# Substitutions in an antibody Fv against an HPt domain-containing protein

The target was the HPt domain-containing protein of *Paremcibacter congregatus*.

Target sequence: MSKNQHTLQQREMILRAQNFLDAESVGYGEKLAALIEQLRAALDSQDLAQAIRTTDLIQGQAGTFGWSLATEVAGWLKRLLNKQKEEGIKIQVNDLFLESFDRILTEKIKTECEAAVTLLLHIEATLKHIKEQ

Starting Fv, numbered sequentially along each chain: VH: EVQLVESGGGLVQPGGSLRLSCAASGFTIIGVYIHWVRQAPGKGLEWVARIRLGSGIIRYADSVKGRFTISADTSKNTAYLQMNSLRAEDTAVYYCARKGYSSGFTSGAFDYWGQGTLVTVSS VL: DIQMTQSPSSLSASVGDRVTITCRASQDDVKVILINVAWYQQKPGKAPKLLIYWTDFLQSGVPSRFSGSGSGTDFTLTISSLQPEDFATYYCQQNDNGRSTFGQGTKVEIK

Structure prediction before any mutation:
């Protein structure tokens, strides 16, 4: 194989990988919606372990597919769910986060914008009492 | 101008059925949480049910689950509460309320309420 | 579900008095921390009116004599100088898992 053939094959593999990621990003909104419904079900049944696992999946995936706001919101929720598990307490956060995810999905607030900043400021203001402790 | 108007209340016998309407104006109910809250004569507020169109999120109080059904018609910008197998303890003024729409953000609080519609369940 | 218990159930006060109403959250078998408590005013024959949300944020158009405070399980509505139009019943509220719970109400009456 010539050096030029090897270079052309490498570029074709890079383009093919980029096209795969782009195609997966187009459909990710539906996958995110399904993960949020799994999260909702886990929270409804008080299955804290499943809620943490599902939140971790959202945090790990969403940003890769262009939904970085969902990653940030999931990060906040994950810390609070872990605090509940570690301390054996219930913190009233479910509606705050589920409603935030509902807004992210329905208004397609994927990345930084005025709506994203507003949502994050609201979450921070609402959680101020927990941070003070 | 945001308004919610309830209708459909009245006198009904135990075991009967009634459908309440909550007509919204000044906003679209798509993507908004609409709640029903009731108040028995001389008593406090009791949450009944909630709906959000688009996500299919429906919740009921345990006291009404299996007997009441909340729904909405987006073309009429109206939410509904279908009440079946009515009991005397269902006698109340029924309010509809909106949660957190006008700020572009959900607040966890009911910022607009209708005037209420009276349901009387009596022999 | 989270229960909200108000105290007192009624009180009598004079115009100009400082009034304090408390609300305590509880749930069997678990320690609970609330982050979003709302307060409503209701006059006879009228729908409730939102006063306070997110524990201590004043709703637009509500007089500044109303304030909210609290954290964890204990929450307070304060009227710093009671006015004639403030004689009403007051309710606290919380939401959890799409379900809402109101306190039983506190009736504020003129002395």
């Amino acid at each position: 194989m010539s050096k030029n053939q090897h270079t052309l094959q490498q570029r074709e593999m890079i383009l093919r990988a980029q096209n795969f990621l782009d195609a997966e990003s187009v459909g990710y909104g539906e996958k995110l919606a399904a993960l949020i419904e799994q999260l909702r079900a886990a929270l409804d049944s008080q299955d804290l372990a499943q809620a943490i696992r599902t939140t971790d999946l959202i945090q790990g995936q969403a940003g890769t597919f262009g939904w970085s706001l969902a990653t940030e919101v999931a990060g906040w929720l994950k810390r609070l769910l872990n605090k509940q598990k570690e301390e054996g307490i219930k913190i009233q956060v479910n509606d705050l986060f589920l409603e935030s995810f509902d807004r992210i999905l329905t208004e397609k607030i994927k990345t930084e914008c005025e709506a994203a900043v507003t949502l994050l400021l609201h979450i921070e203001a609402t959680l101020k009492h927990i941070k003070e402790q | 101008e945001v308004q919610l108007v309830e209708s459909g209340g009245g006198l009904v016998q135990p075991g009967g059925s009634l459908r309440l309407s909550c007509a919204a104006s000044g906003f679209t109910i798509i993507g908004v949480y609409i709640h029903w809250v009731r108040q028995a004569p001389g008593k406090g507020l009791e949450w009944v049910a909630r709906i959000r169109l688009g996500s299919g999120i429906i919740r009921y109080a345990d006291s009404v689950k299996g007997r009441f059904t909340i729904s909405a018609d987006t073309s009429k910008n109206t939410a509904y509460l279908q009440m079946n197998s009515l009991r005397a303890e269902d006698t109340a003024v029924y309010y509809c309320a909106r949660k957190g729409y006008s700020s572009g953000f959900t607040s966890g609080a009911f910022d607009y309420w209708g005037q209420g519609t009276l349901v009387t369940v009596s022999s | 579900d989270i229960q909200m218990t108000q105290s007192p159930s009624s009180l009598s006060a004079s115009v100009g008095d400082r009034v304090t109403i408390t609300c305590r959250a509880s749930q069997d078998d678990v320690k609970v921390i609330l982050i979003n408590v709302a307060w409503y005013q209701q006059k006879p024959g009228k729908a409730p009116k939102l006063l306070i949300y997110w524990t201590d944020f004043l709703q637009s158009g509500v007089p500044s004599r109303f304030s909210g405070s609290g954290s964890g399980t204990d929450f307070t509505l304060t009227i710093s100088s009671l006015q004639p139009e403030d004689f009403a019943t007051y309710y606290c509220q919380q939401n959890d898992n799409g379900r809402s719970t109101f306190g039983q109400g506190t009736k504020v009456e003129i002395k």

All structures and binding changes were computed predictions, not laboratory measurements.

## Design 1: VL D to S at position 56

In the starting Fv, the first baseline, VL D56 formed a salt bridge with target K128. The predicted effect of serine was that binding got neither stronger nor weaker, and the baseline stood. S56 made no steady contact, while VH R52 gained a salt bridge to target D102. The K128 bridge was probably dispensable, or its loss was offset.

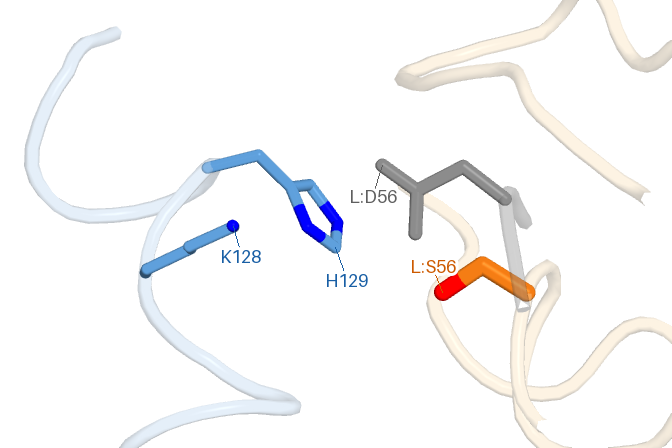
VL D to S at position 56, with the old side chain gray, the new one orange, and target K128 and H129 blue. Throughout, dashed lines are the polar contacts of just the one model drawn; the discussion ignores those that don't recur across predictions.

## Design 2: VL L to Q at position 34

VL L34, in CDR-L1, rested against target Q92. Glutamine amounted to a predicted downgrade to binding and was dropped. Q34 hydrogen-bonded backbone to backbone with Q92 and touched target I130, but VL K31 and I33 lost their packing against target I89 and I91. Leucine may have helped seat the surrounding loop.

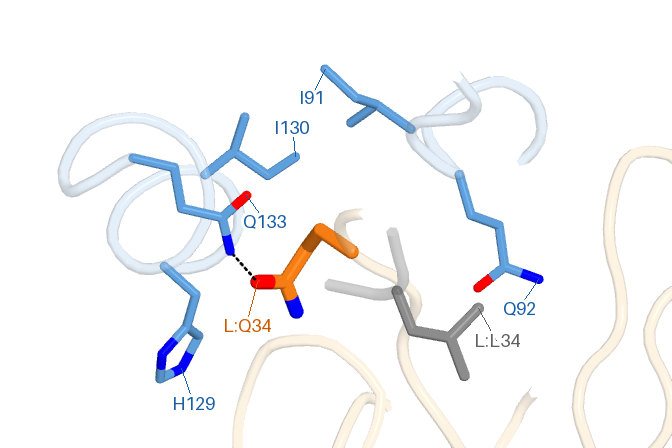
VL L to Q at position 34, with target I91, Q92 and I130.

## Design 3: VH R to Y at position 52, G to R at 54; VL N to D at 97

VH R52 hydrogen-bonded to target T106, VH G54 had no steady partner, and VL N97 contacted target N94 and D95. After these substitutions, the Fv was predicted to bind tighter, and it became the baseline.

Y52 packed against and hydrogen-bonded to target R40, while R54 grazed target E37. D97 added contacts with target L43 and the D44 backbone, despite the nearby negative charges. An aromatic ring plausibly suited R40, although the substitutions' shares could not be separated here.

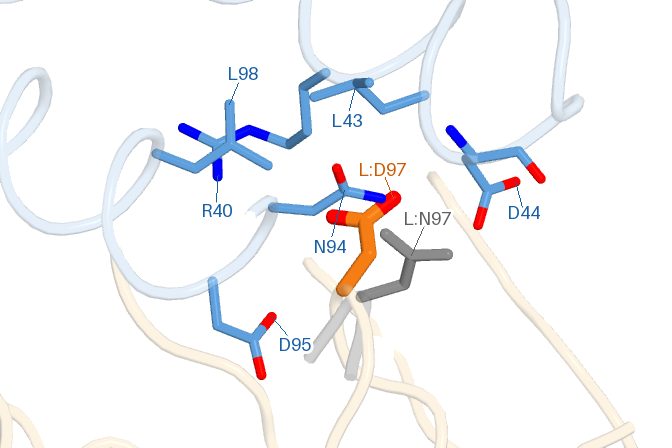
VL N to D at position 97, with target L43, D44, N94 and D95.

## Design 4: VL Q to H at position 94

VL Q94, in CDR-L3, hydrogen-bonded to target Q92. The expected effect of histidine was stronger binding, and it joined the baseline. H94 kept that bond. Elsewhere, VH Y101 settled against target E99, D102 and R103, while VH K99 lost its salt bridge to E99. The local contact did not explain the gain, which may have been indirect.

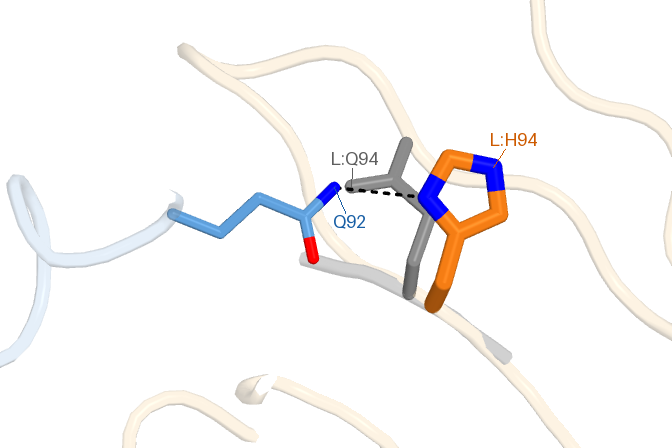
VL Q to H at position 94, with target Q92.

## Design 5: VH Y to R at position 52

VH Y52, in CDR-H2, packed against and hydrogen-bonded to target E37 and R40. Restoring arginine counted as a downgrade to modelled binding, so tyrosine stayed. R52 formed salt bridges with target E37 and D102 but sat close to the positive R40, and VH S55 lost its bond to E37. Repulsion and the missing ring apparently outweighed the new bridges.

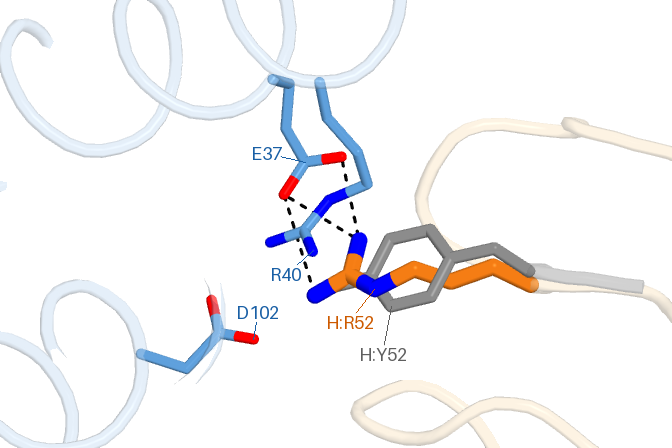
VH Y to R at position 52, with target E37, R40 and D102.

## Design 6: VH Y to W at position 52, I to L at 57, T to L at 106

VH Y52 contacted target E37 and R40, VH I57 lay against target R40 and D44, and VH T106 touched target E99 and hydrogen-bonded to H122. After these substitutions, the Fv was expected to bind tighter, and all three were carried forward.

W52 retained both partners, L57 also reached target A41, and L106 nestled against target E99, S100, R103 and H122. VL I35 gained packing against target V93, L96 and T126. Broader nonpolar contact probably helped, though no substitution was tested alone.

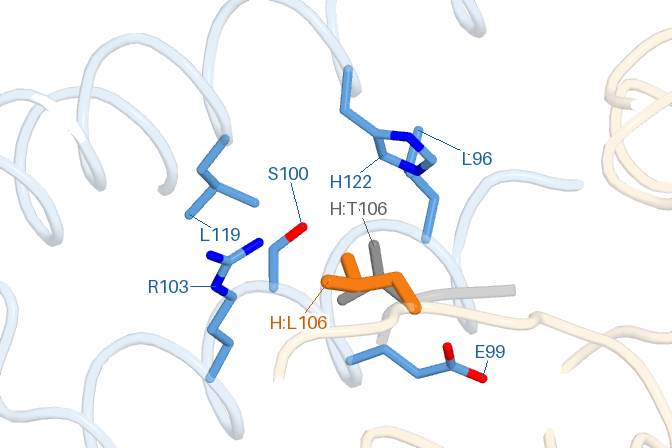
VH T to L at position 106, with target E99, S100, R103 and H122.

## Design 7: VH S to P at position 55; VL N to S at 95, G to D at 98

VH S55 hydrogen-bonded to target E37. VL N95 brushed target Q92 and D95, and VL G98 brushed D95. The computed effect of the substitutions was much weaker binding, and they were discarded. No reliable pose emerged, so new contacts were unknown. Proline lacks serine's hydroxyl, and the added aspartate may have repelled target D95.

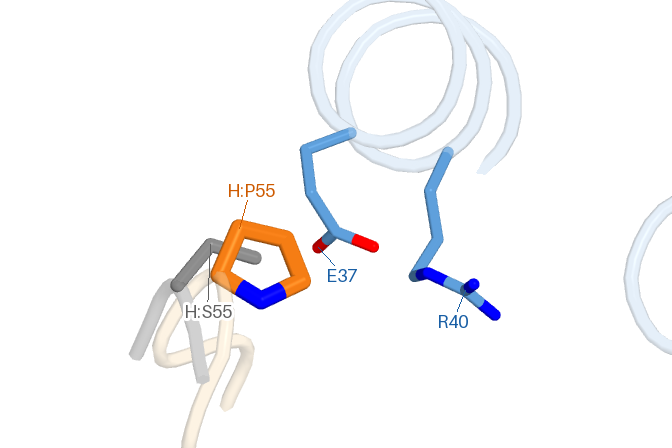
VH S to P at position 55, overlaid on the baseline pose with target E37 and R40.

## Design 8: VH W to R at position 52, R to S at 54, K to Q at 99

VH W52 lay against target E37 and R40, VH R54 touched E37, and VH K99 formed salt bridges with target D95 and E99. The set was a large predicted downgrade to binding and was not kept. The Fv could not be placed with confidence. Arginine at 52 had already fared worse than tyrosine, and removing positive charge beside target acids may have compounded the loss.

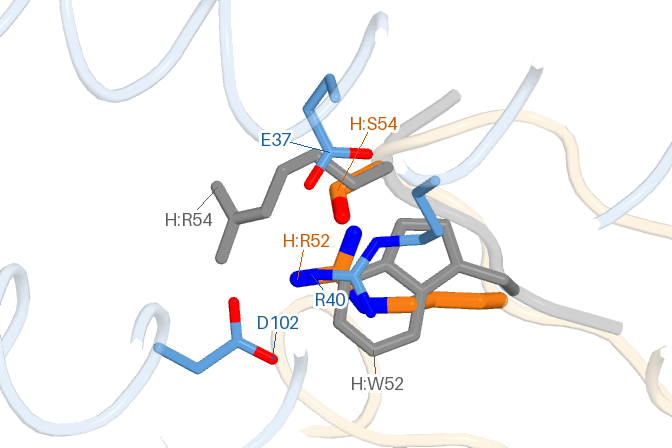
VH W to R at position 52 and R to S at 54, overlaid on the baseline pose with target E37, R40 and D102.

## Design 9: VH G to S at position 100

VH G100, in CDR-H3, only skimmed target E99. After the substitution, the Fv was predicted to bind more loosely, so glycine remained. S100 was just as marginal a contact, but VH Y101 lost target E107 and VH L106 lost target R103. New VL bonds to target K90 and Q92 evidently did not compensate. Glycine may have allowed a loop shape that positioned its neighbors.

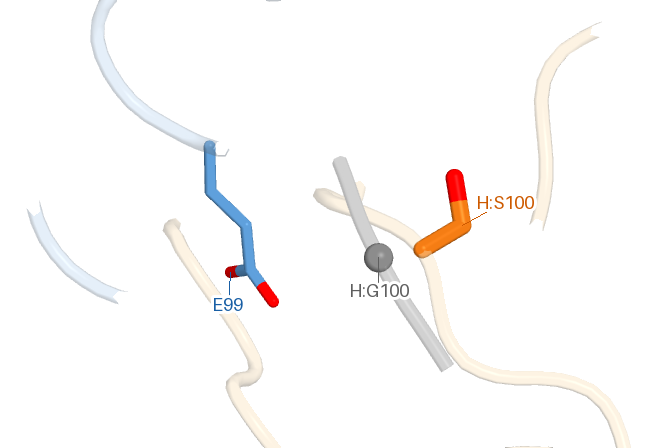
VH G to S at position 100, with target E99.

## Design 10: VH Y to Q at position 101; VL I to F at 35, F to T at 57

VH Y101 lay along the target helix from E99 to E107. VL I35 touched target V93, L96, T126 and I130, and VL F57 touched target H122. The modelled effect of the substitutions was far weaker binding, leaving the baseline unchanged.

Q101 touched only target R103, and T57 had no steady partner, whereas F35 still covered much of its hydrophobic patch. Losing the rings at 101 and 57 was a plausible cause, though the bulkier F35 could have contributed.

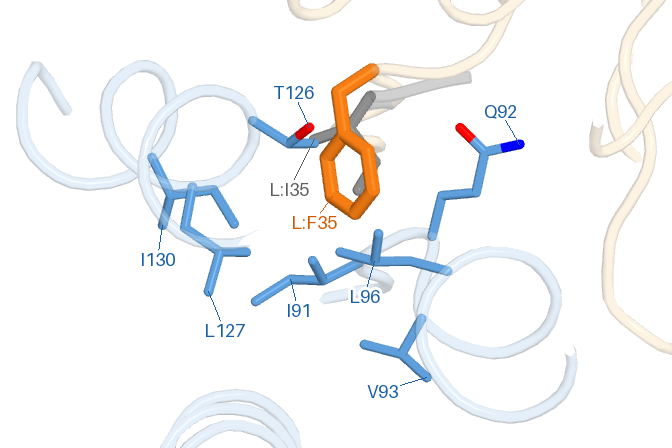
VL I to F at position 35, with target V93, L96, T126 and I130.

## Design 11: VH G to F at position 108

The backbone of VH G108, in CDR-H3, hydrogen-bonded to target E99. Phenylalanine represented a large downgrade to predicted binding and was rejected. F108 lost that bond and merely grazed target E99 and H122. Packing also vanished between VH Y101 and E99, VH L106 and H122, and VL I35 and target L96. The loop probably could not accommodate a ring without shifting.

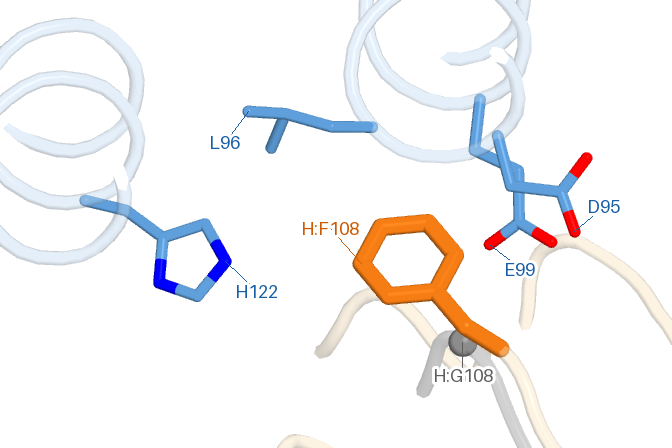
VH G to F at position 108, with target D95, L96, E99 and H122.

## Design 12: VH Y to Q at position 33; VL F to N at 57, D to Y at 96

VH Y33 lightly touched target R40 and L98, and VL F57 rested on target H122. VL D96 touched target Q92 and hydrogen-bonded to target N94 and the D95 backbone. After these substitutions, the Fv was expected to bind far more loosely, and none was retained. Without a dependable pose the cause was unclear, but tyrosine may have been too large for the polar site that D96 occupied.

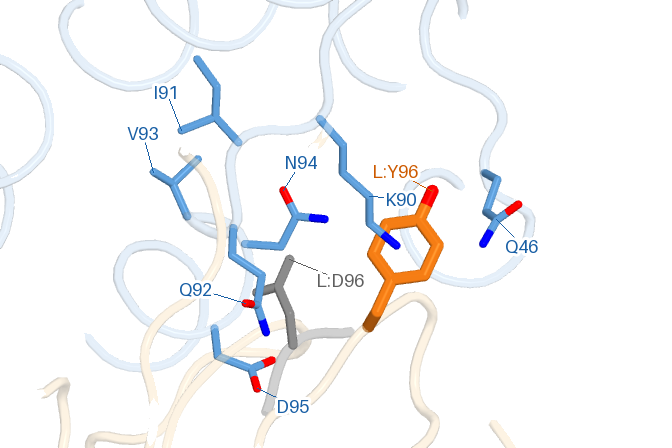
VL D to Y at position 96, overlaid on the baseline pose with target Q92, N94 and D95.

## Design 13: VH S to Y at position 107; VL K to I at 31, D to N at 96

The VH S107 backbone bonded to target E99. VL K31 touched target I89 and paired backbones with K90, while VL D96 engaged target Q92, N94 and D95. The predicted effect of the substitutions was that binding got much weaker, so the baseline held.

Y107 kept its bond and added target L96 and H122. However, I31 retained only I89, N96 just brushed target K90 and Q92, and VL I33 lost its backbone pairing with Q92. Eroded VL hydrogen bonding probably outweighed the added contacts.

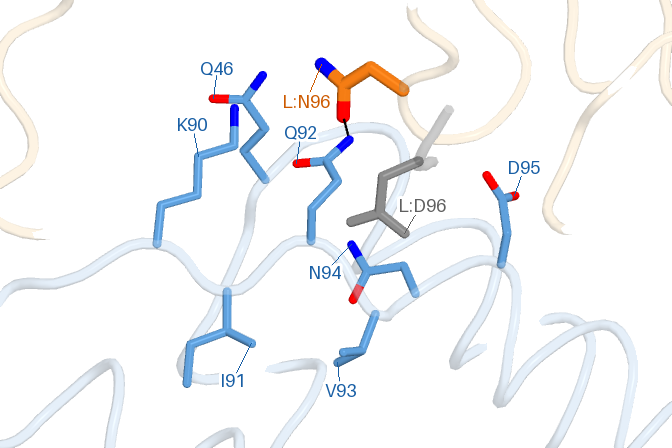
VL D to N at position 96, with target K90, Q92, N94 and D95.

## Design 14: VH R to W at position 50; VL K to S at 31, D to E at 56

VH R50 formed a salt bridge with target D44, VL K31 contacted target I89 and K90, and VL D56 hydrogen-bonded to target H129. The combination was a severe downgrade to computed binding and was set aside. No trustworthy pose was obtained. Trading the R50 charge for a bulky ring was one suspect, but the VL substitutions could not be excluded.

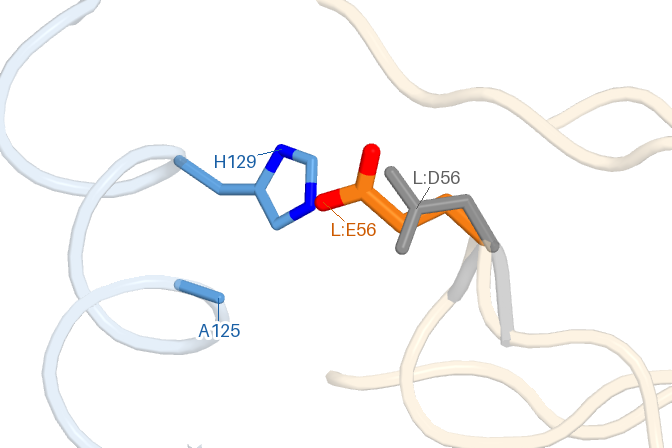
VL D to E at position 56, overlaid on the baseline pose with target A125 and H129.

## What this target wants from a binder

Design 6 was the best overall, with far better predicted binding than the start. It carried VH W52, R54, L57 and L106, and VL H94 and D97.

Final sequence: VH: EVQLVESGGGLVQPGGSLRLSCAASGFTIIGVYIHWVRQAPGKGLEWVARIWLRSGLIRYADSVKGRFTISADTSKNTAYLQMNSLRAEDTAVYYCARKGYSSGFLSGAFDYWGQGTLVTVSS VL: DIQMTQSPSSLSASVGDRVTITCRASQDDVKVILINVAWYQQKPGKAPKLLIYWTDFLQSGVPSRFSGSGSGTDFTLTISSLQPEDFATYYCQHNDDGRSTFGQGTKVEIK

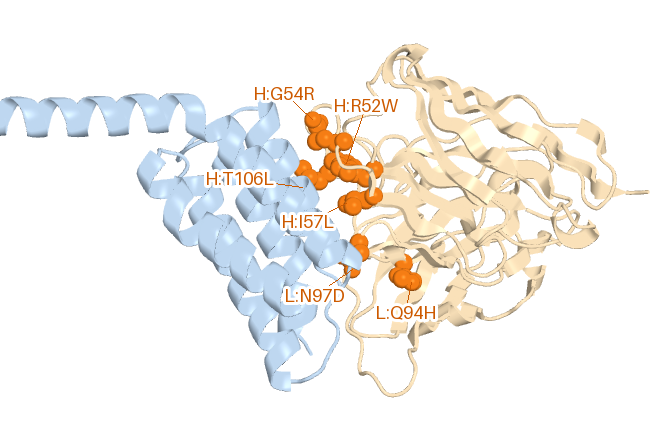
The final complex, with the target pale blue, the Fv pale orange, and side chains that differ from the start as orange spheres.

In VH, the predictions favored an aromatic residue at 52 against target E37 and R40, tyrosine at 101 along the target's E99 helix, and leucines at 57 and 106. Positive side chains at VH 50, 59 and 99 met target D44, D95 and E99.

In VL, they favored histidine at 94, leucine at 34, and aspartates at 96 and 97 hydrogen-bonding around target N94. The backbones of VL 31 and 33 paired with target K90 and Q92, while hydrophobic VL I35 and F57 covered target L96, I130 and H122. Only VH 52, 100 and 108 and VL 34, 56 and 94 were tested singly, so the other preferences were less certain.

The predictions argued against arginine at VH 52 and against replacing the glycines at VH 100 and 108. More broadly, they disfavored designs that gained new contacts at the expense of those their neighbors already made.